# Redesigning a minibinder for the repressor NicR

The target was the HTH-type transcriptional repressor NicR, from Micrococcales.

Target sequence: MFPVSEPADRAPGCPALGATGLPALADLANLVRSTIGAVADRHDLTPSQGQLLCVLIDGPLRMADLARRLGVEKAALTGLVDRVERRSLVERRPVPGDRRSVDVVLTDAGSSAVDMFHADVAQALDALLSGLTDDERSVFQRITETVIAGHRAPDGASATGTIDPAIASSRP

Starting minibinder: SAREDRMMAEMLYFLFRRHYRKLRERAREAGGEEREALLREAREYYRAYSALGRALVPGKSLEEIERILRV

Computed backbone of the complex, before any changes:
Amino acid sequence: MFPVSEPADRAPGCPALGATGLPALADLANLVRSTIGAVADRHDLTPSQGQLLCVLIDGPLRMADLARRLGVEKAALTGLVDRVERRSLVERRPVPGDRRSVDVVLTDAGSSAVDMFHADVAQALDALLSGLTDDERSVFQRITETVIAGHRAPDGASATGTIDPAIASSRP
Amino acid sequence: SAREDRMMAEMLYFLFRRHYRKLRERAREAGGEEREALLREAREYYRAYSALGRALVPGKSLEEIERILRV
Repeated sequence: MFPVSEPADRAPGCPALGATGLPALADLANLVRSTIGAVADRHDLTPSQGQLLCVLIDGPLRMADLARRLGVEKAALTGLVDRVERRSLVERRPVPGDRRSVDVVLTDAGSSAVDMFHADVAQALDALLSGLTDDERSVFQRITETVIAGHRAPDGASATGTIDPAIASSRP
Repeated sequence: SAREDRMMAEMLYFLFRRHYRKLRERAREAGGEEREALLREAREYYRAYSALGRALVPGKSLEEIERILRV
């Protein structure tokens, strides 16, 4: 007997929210995802372009390493880098002593674009909570941390849903 | 799609880790209430990117996750 979808108002094959469910959780997840997506669209960043910029945050990468990291073929990477370089967000840089190798590097404009994108993401996510009082935000944060901690690998501090700021700050 | 969701999680991981590092740097130059506020915000970013890292590379320590995801 193969699994068969039941009528649209119930999905018995889903690990689920019981009979009444909590559709608010699914709606909130979609709201967060679409909010970040809308910010990316306003910054004219496709998912691949965003990934490219982000892997370069910690320093230059060779074209070959970048292709491997992004899981794309060299021809596709060349086109992606060309598009982002045309926007002055990255540049190709010669590798001293290796004429065949090229580093791809975030420019100053690329680093600024990453910072502006982050600022707009942070602002947009904060705005989702603007209808809450300070007390409601605190409760929301505690409840969400508790739910998330219940689905993480065990860690003494995070397993309780309460993280002592001193313990967290002692980590390098 | 699942691929696009993973790309978004990776983007946020690197963005939040970068911002966490900037907050820690600014806190080293600050004192009093400003320093405390910066460290409080930094802890929020640390929790966020740590959670993203563990979702991206399940079953690994944060140190291993940083190495696996680049750096």

All structures here were computed, and every change in binding reflects a model's assessment of the predicted interface, not a measurement.

Round 1. Replacing M with F at position 7 and H with A at position 19 gave a design predicted to bind worse. In the binder's first helix, M7 had rested against the target's P47 and Q51, and H19 against its H118. The model could not place the variant reliably. A rigid ring may have fitted poorly at 7, or alanine may have been too short at 19. The starting design remained the incumbent.

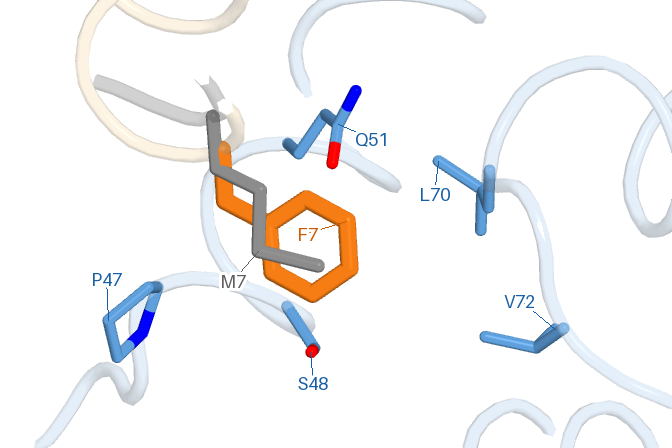
M to F at position 7 near the target's P47, S48 and Q51, with the old side chain gray, the new one orange and target residues blue. Dashes in these pictures mark polar contacts in a single prediction; some don't hold up in repeat predictions, and the text doesn't count them.

Round 2. L to W at position 12, with L to Y at position 62, was predicted to be deleterious. The binder's L12 had lain against the target's I36, while L62, in the third helix, had no stable contact. No trustworthy complex emerged, perhaps because tryptophan was too bulky beside I36, and both replacements were dropped.

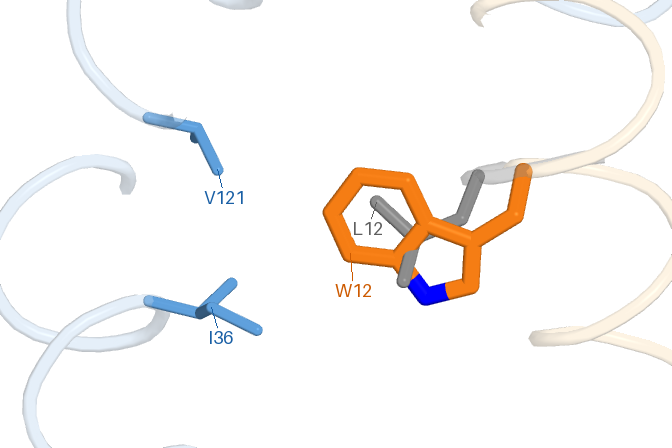
L to W at position 12, with the target's I36 and V121.

Round 3. With M to Q at position 7 and A to G at position 51, the binder was more likely to bind, by the model. Q7 kept methionine's packing against the target's P47 and Q51 and added hydrogen bonds to S48 and Q51. Glutamine has a similar reach but a polar tip, which plausibly suited those polar neighbors. Binder position 51 only grazed the target's R152 before and after, though its contribution could not be separated. This became the incumbent.

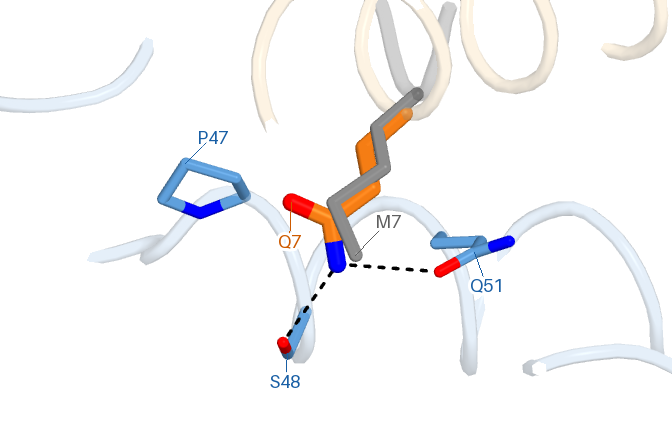
M to Q at position 7, with the target's P47, S48 and Q51.

Round 4. E to L at position 10 and Y to F at position 45 left the design predicted to bind far worse. The binder's E10 had hydrogen-bonded to the target's Q51, and Y45, in the second helix, had both packed against and hydrogen-bonded to the target's H118. Each replacement removed a polar group that had a partner, a possible reason the model found no convincing arrangement. Neither was kept.

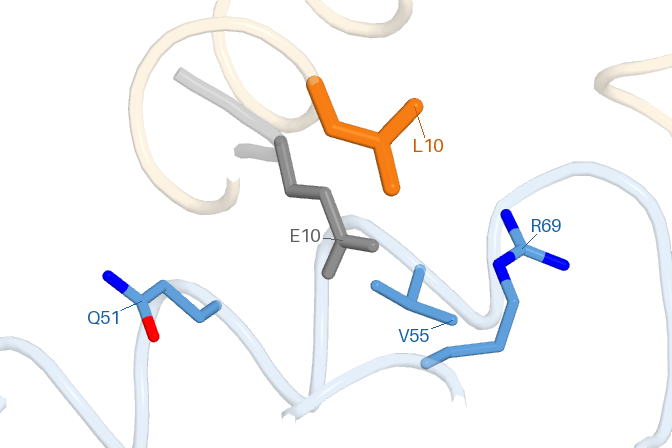
E to L at position 10, with the target's Q51, V55 and R69.

Round 5. The pairing of E to Q at position 10 and R to L at position 21 was predicted to bind worse. Q10 preserved the hydrogen bond to the target's Q51 and also touched V55, but L21 gave up arginine's salt bridge with the target's D58. The binder's R70 picked up a bridge to D58, while its Q7 lost contact with P47. Removing either charge could have been the cost, and the incumbent stayed.

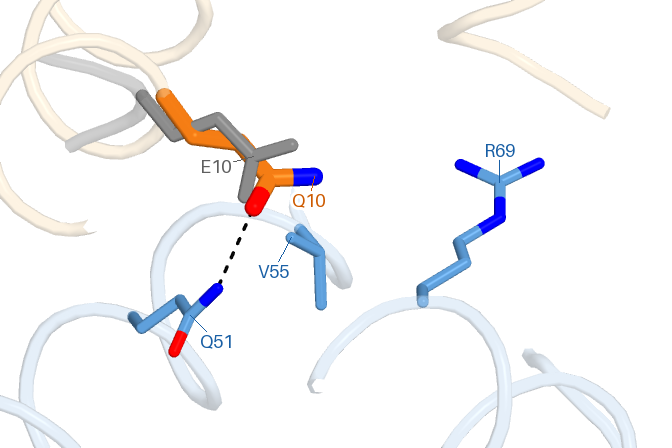
E to Q at position 10, with the target's Q51, V55 and R69.

Round 6. After Q to H at position 7 and K to N at position 22, the design was much less likely to bind, by the model. Its position on the target became uncertain. Histidine's ring may not have reproduced Q7's hydrogen bonds to the target's S48 and Q51, and neutral asparagine could not replace K22's salt bridge with the target's D115. Both were discarded.

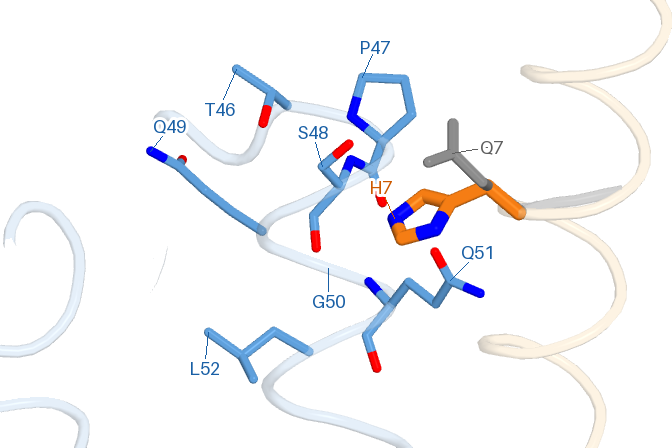
Q to H at position 7, with the variant laid onto the earlier design's pose beside target residues T46 to L52.

Round 7. M to F at position 11, together with H to Q at position 19, was predicted to be strongly deleterious. The binder's M11 had nestled against the target's G50, C54 and F117, and H19 against H118. The variant had no dependable placement. A flexible methionine may fit that patch where a ring cannot, although the loss of H19 could also have been responsible. The incumbent stood.

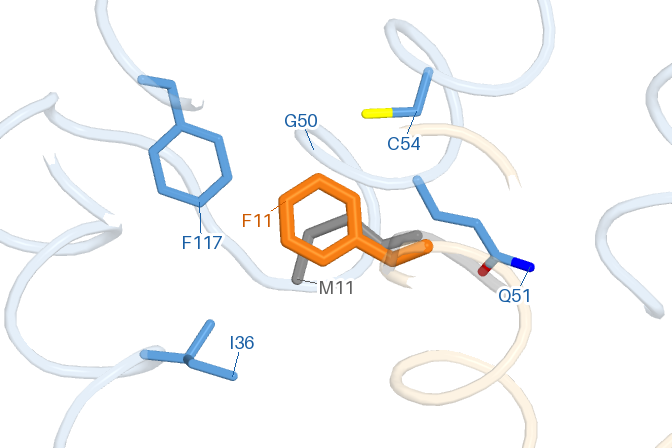
M to F at position 11, with the target's I36, G50, Q51, C54 and F117.

Round 8. E to D at position 10 and F to L at position 14 produced a design predicted to bind better. D10 held the hydrogen bond to the target's Q51 and formed a salt bridge with its R69, which the incumbent's E10 lacked. L14 covered the target's C54 and V55, as phenylalanine had. Elsewhere, the binder's R54 no longer sat close to the like-charged target residue R152. The smaller side chains may have let the helix settle more comfortably, and both were carried forward.

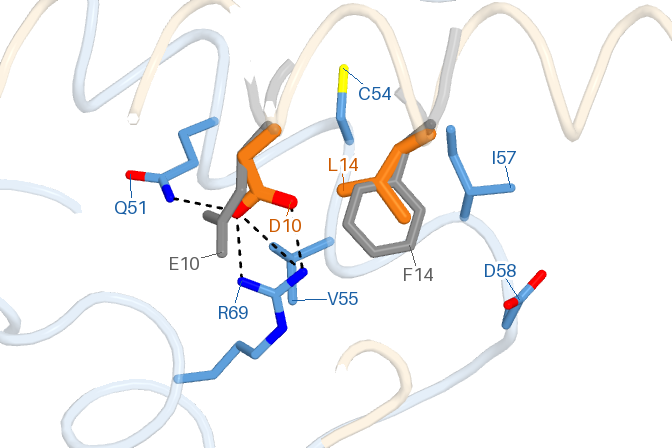
F to L at position 14 and E to D at position 10, with the target's Q51, C54, V55 and R69.

Round 9. The model rated L to I at position 15, with L to H at position 62, as far less likely to bind. L15 had touched the target's C54, F117 and H118; I15 kept the latter two but traded C54 for V121. The binder's F16 and H19 also lost their hold on H118, suggesting that isoleucine's branching near the backbone disturbed the local fit. Binder position 62 merely lost a glancing contact with the target's D155. Neither replacement was retained.

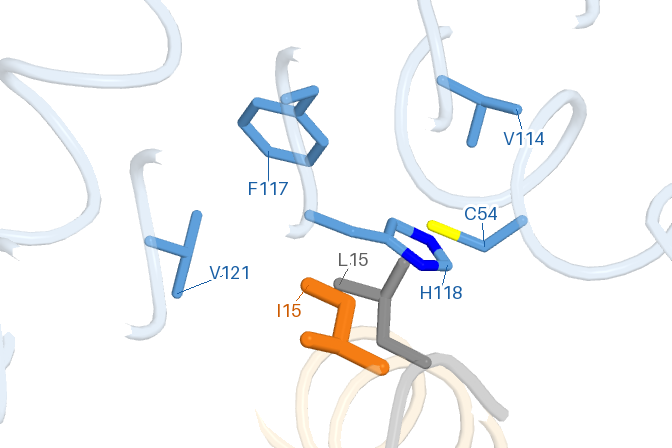
L to I at position 15, with the target's C54, F117, H118 and V121.

Round 10. Q to M at position 7 and D to E at position 10, both returns to the starting residues, were predicted to be strongly deleterious. M7 still lay against the target's P47 and Q51 but made no hydrogen bonds. E10 matched aspartate's contacts with the target's Q51 and R69, while the binder's R54 again approached the target's R152. The missing hydrogen bonds were the most visible explanation, though the two reversals were not tested separately. The incumbent kept Q7 and D10.

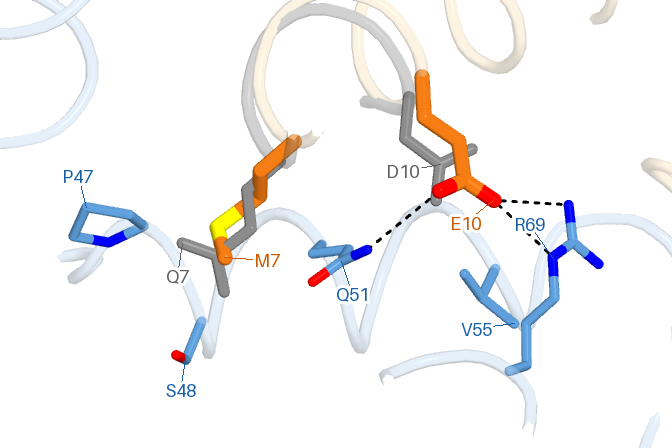
Q to M at position 7 and D to E at position 10, with the target's P47, S48, Q51 and R69.

Round 11. A variant carrying L to F at position 12 and R to L at position 43 was predicted to bind much worse. L12 had only brushed the target's I36 and V121, whereas F12 reached L125. L43 lost arginine's contacts with the target's D164 and I167. The binder shifted, and its L69 lost a backbone hydrogen bond to the target's R69. As with tryptophan earlier, a ring at 12 may have been too large. The variant was set aside.

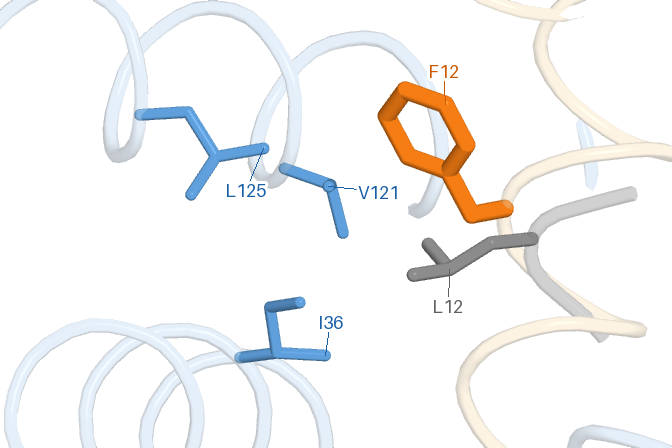
L to F at position 12, with the target's I36, V121 and L125.

Round 12. L to K at position 14 and R to Q at position 43 made binding far less likely, by the model. No reliable complex was predicted. Lysine brought a charge to where L14 had covered the target's nonpolar C54 and V55, probably a poor match, and glutamine shortened the side chain that had reached the target's D164 and I167. The incumbent was unchanged.

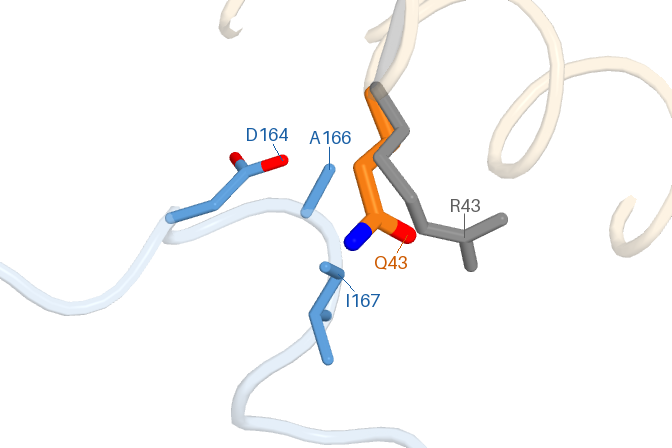
R to Q at position 43, with the variant laid onto the earlier design's pose near the target's D164, A166 and I167.

Round 13. R to M at position 18, alongside Y to F at position 20, was predicted to be beneficial. R18 had touched the target's I57, hydrogen-bonded to S111 and formed a salt bridge with D115. M18 gave up both polar interactions but packed against I57, V114 and H118, suggesting that nonpolar coverage was worth more here. F20 lost tyrosine's faint contacts around the target's D164, and the binder's M8 and L12 gained packing on the target's R33 and I36, respectively. The pair entered the incumbent together.

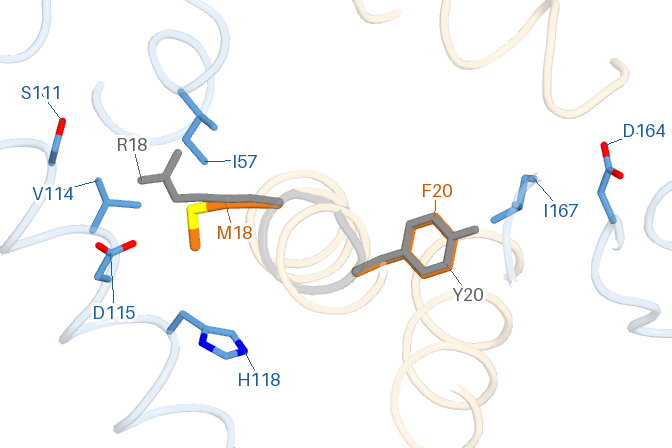
R to M at position 18 and Y to F at position 20, with target residues including I57, V114, D115, H118 and D164.

Round 14. With R to L at position 24 and R to K at position 54, the design was predicted to bind far worse. Binder position 24 had no lasting contact either way. R54 had leaned on the target's R152 despite their shared charge, and K54 lost that contact. The binder moved, breaking D10's salt bridge with the target's R69 and Y45's contacts with its H118. The contacts did not explain why it moved, and neither replacement was kept.

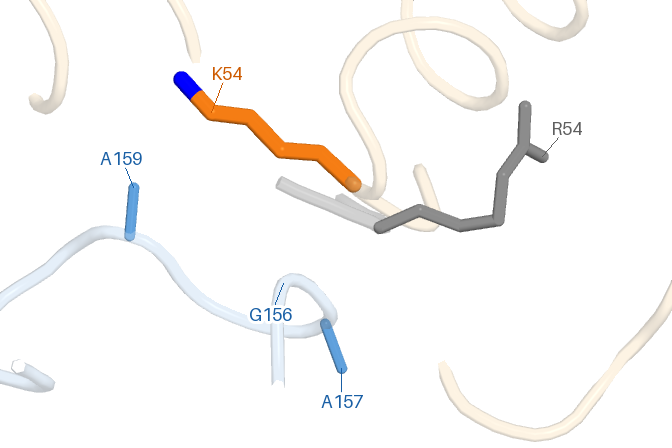
R to K at position 54, with the old binder laid onto the new pose near the target's G156, A157 and A159.

Round 15. L to F at position 15 plus F to K at position 16 was predicted to be highly deleterious. The binder's L15 had fitted against the target's C54, F117 and H118, with F16 also on H118. The model could not settle on a binding position. Extra bulk at 15, or a charge in place of the ring at 16, may have spoiled this cluster. The incumbent remained.

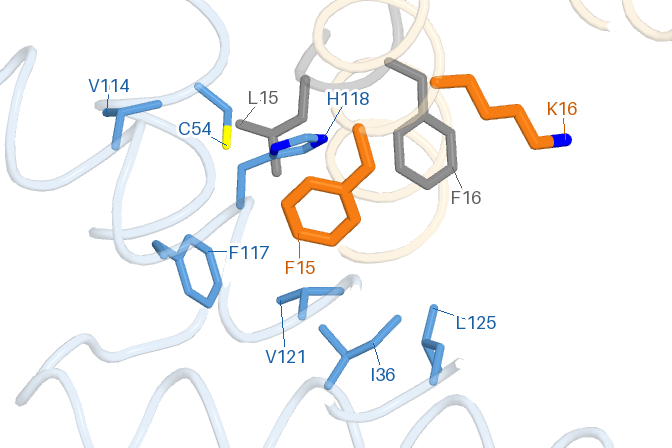
L to F at position 15 and F to K at position 16, with target residues including C54, F117 and H118.

Round 16. Binding was much less likely, by the model, after L to Q at position 14 and S to D at position 61. The variant could not be placed with confidence. Like lysine before it, glutamine offered a polar group to the target's C54 and V55. S61, in a binder loop, had grazed the target's D155, so aspartate may have added repulsion. Both were rejected.

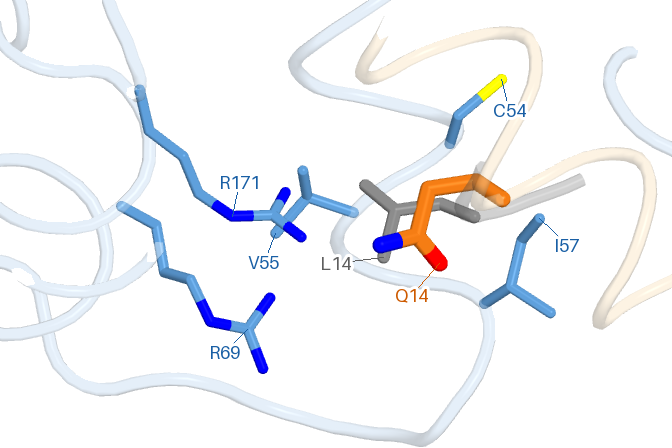
L to Q at position 14, with the target's C54, V55, I57, R69 and R171.

Round 17. A to G at position 27 and R to N at position 70 gave a design predicted to bind far worse. The binder's A27 had made no regular contact, and its R70 had only skimmed the target's R69, so the contacts did not explain why no credible complex appeared. Glycine might have loosened the first helix. The incumbent was retained.

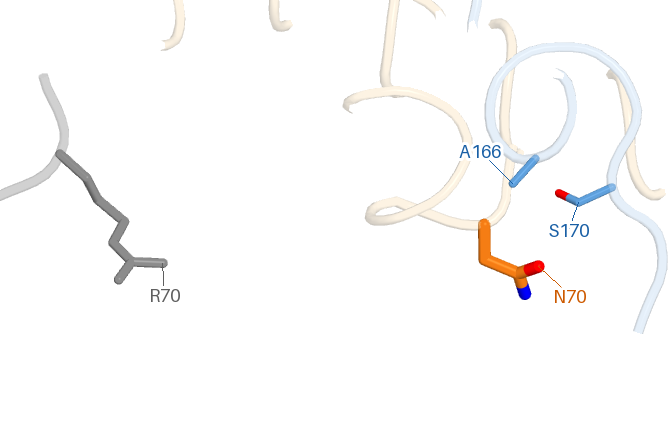
R to N at position 70, with the variant laid onto the earlier design's pose near the target's A166 and S170.

The best design was the one from round 13, carrying Q7, D10, L14, M18, F20 and G51. It had a confidently modelled interface and was predicted to bind far better than the starting design.

Final minibinder: SAREDRQMADMLYLLFRMHFRKLRERAREAGGEEREALLREAREYYRAYSGLGRALVPGKSLEEIERILRV

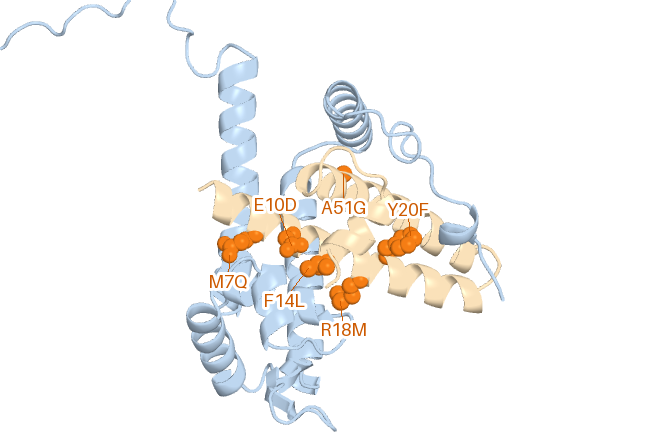
The whole final complex, with the target pale blue, the binder pale orange and side chains that differ from the start as orange spheres.

Because replacements always came in pairs, the preferences at single positions are inferences. The predictions favor a binder whose first helix carries most of the interface through medium-sized nonpolar side chains. These are M8 and L12 at the target's I36, M11 and L15 around its C54 and F117, L14 over C54 and V55, and M18 across I57, V114 and H118. The binder's F16, H19 and Y45 also surround H118, with Y45 supplying a hydrogen bond.

Around that core, the predictions favor well-matched polar groups: glutamine at binder position 7 for the target's S48 and Q51, and aspartate at 10 for its Q51 and R69. Positive side chains at binder positions 17 and 21 pair with the target's D58, and one at 22 pairs with its D115.

The modelled results argue against aromatic rings at binder positions 7, 11, 12 and 15, isoleucine at 15, polar or charged residues at 14, and removing the acid at 10. They also caution against judging by charge alone, since the best design gave up a salt bridge at position 18 and kept its R54 beside the target's R152.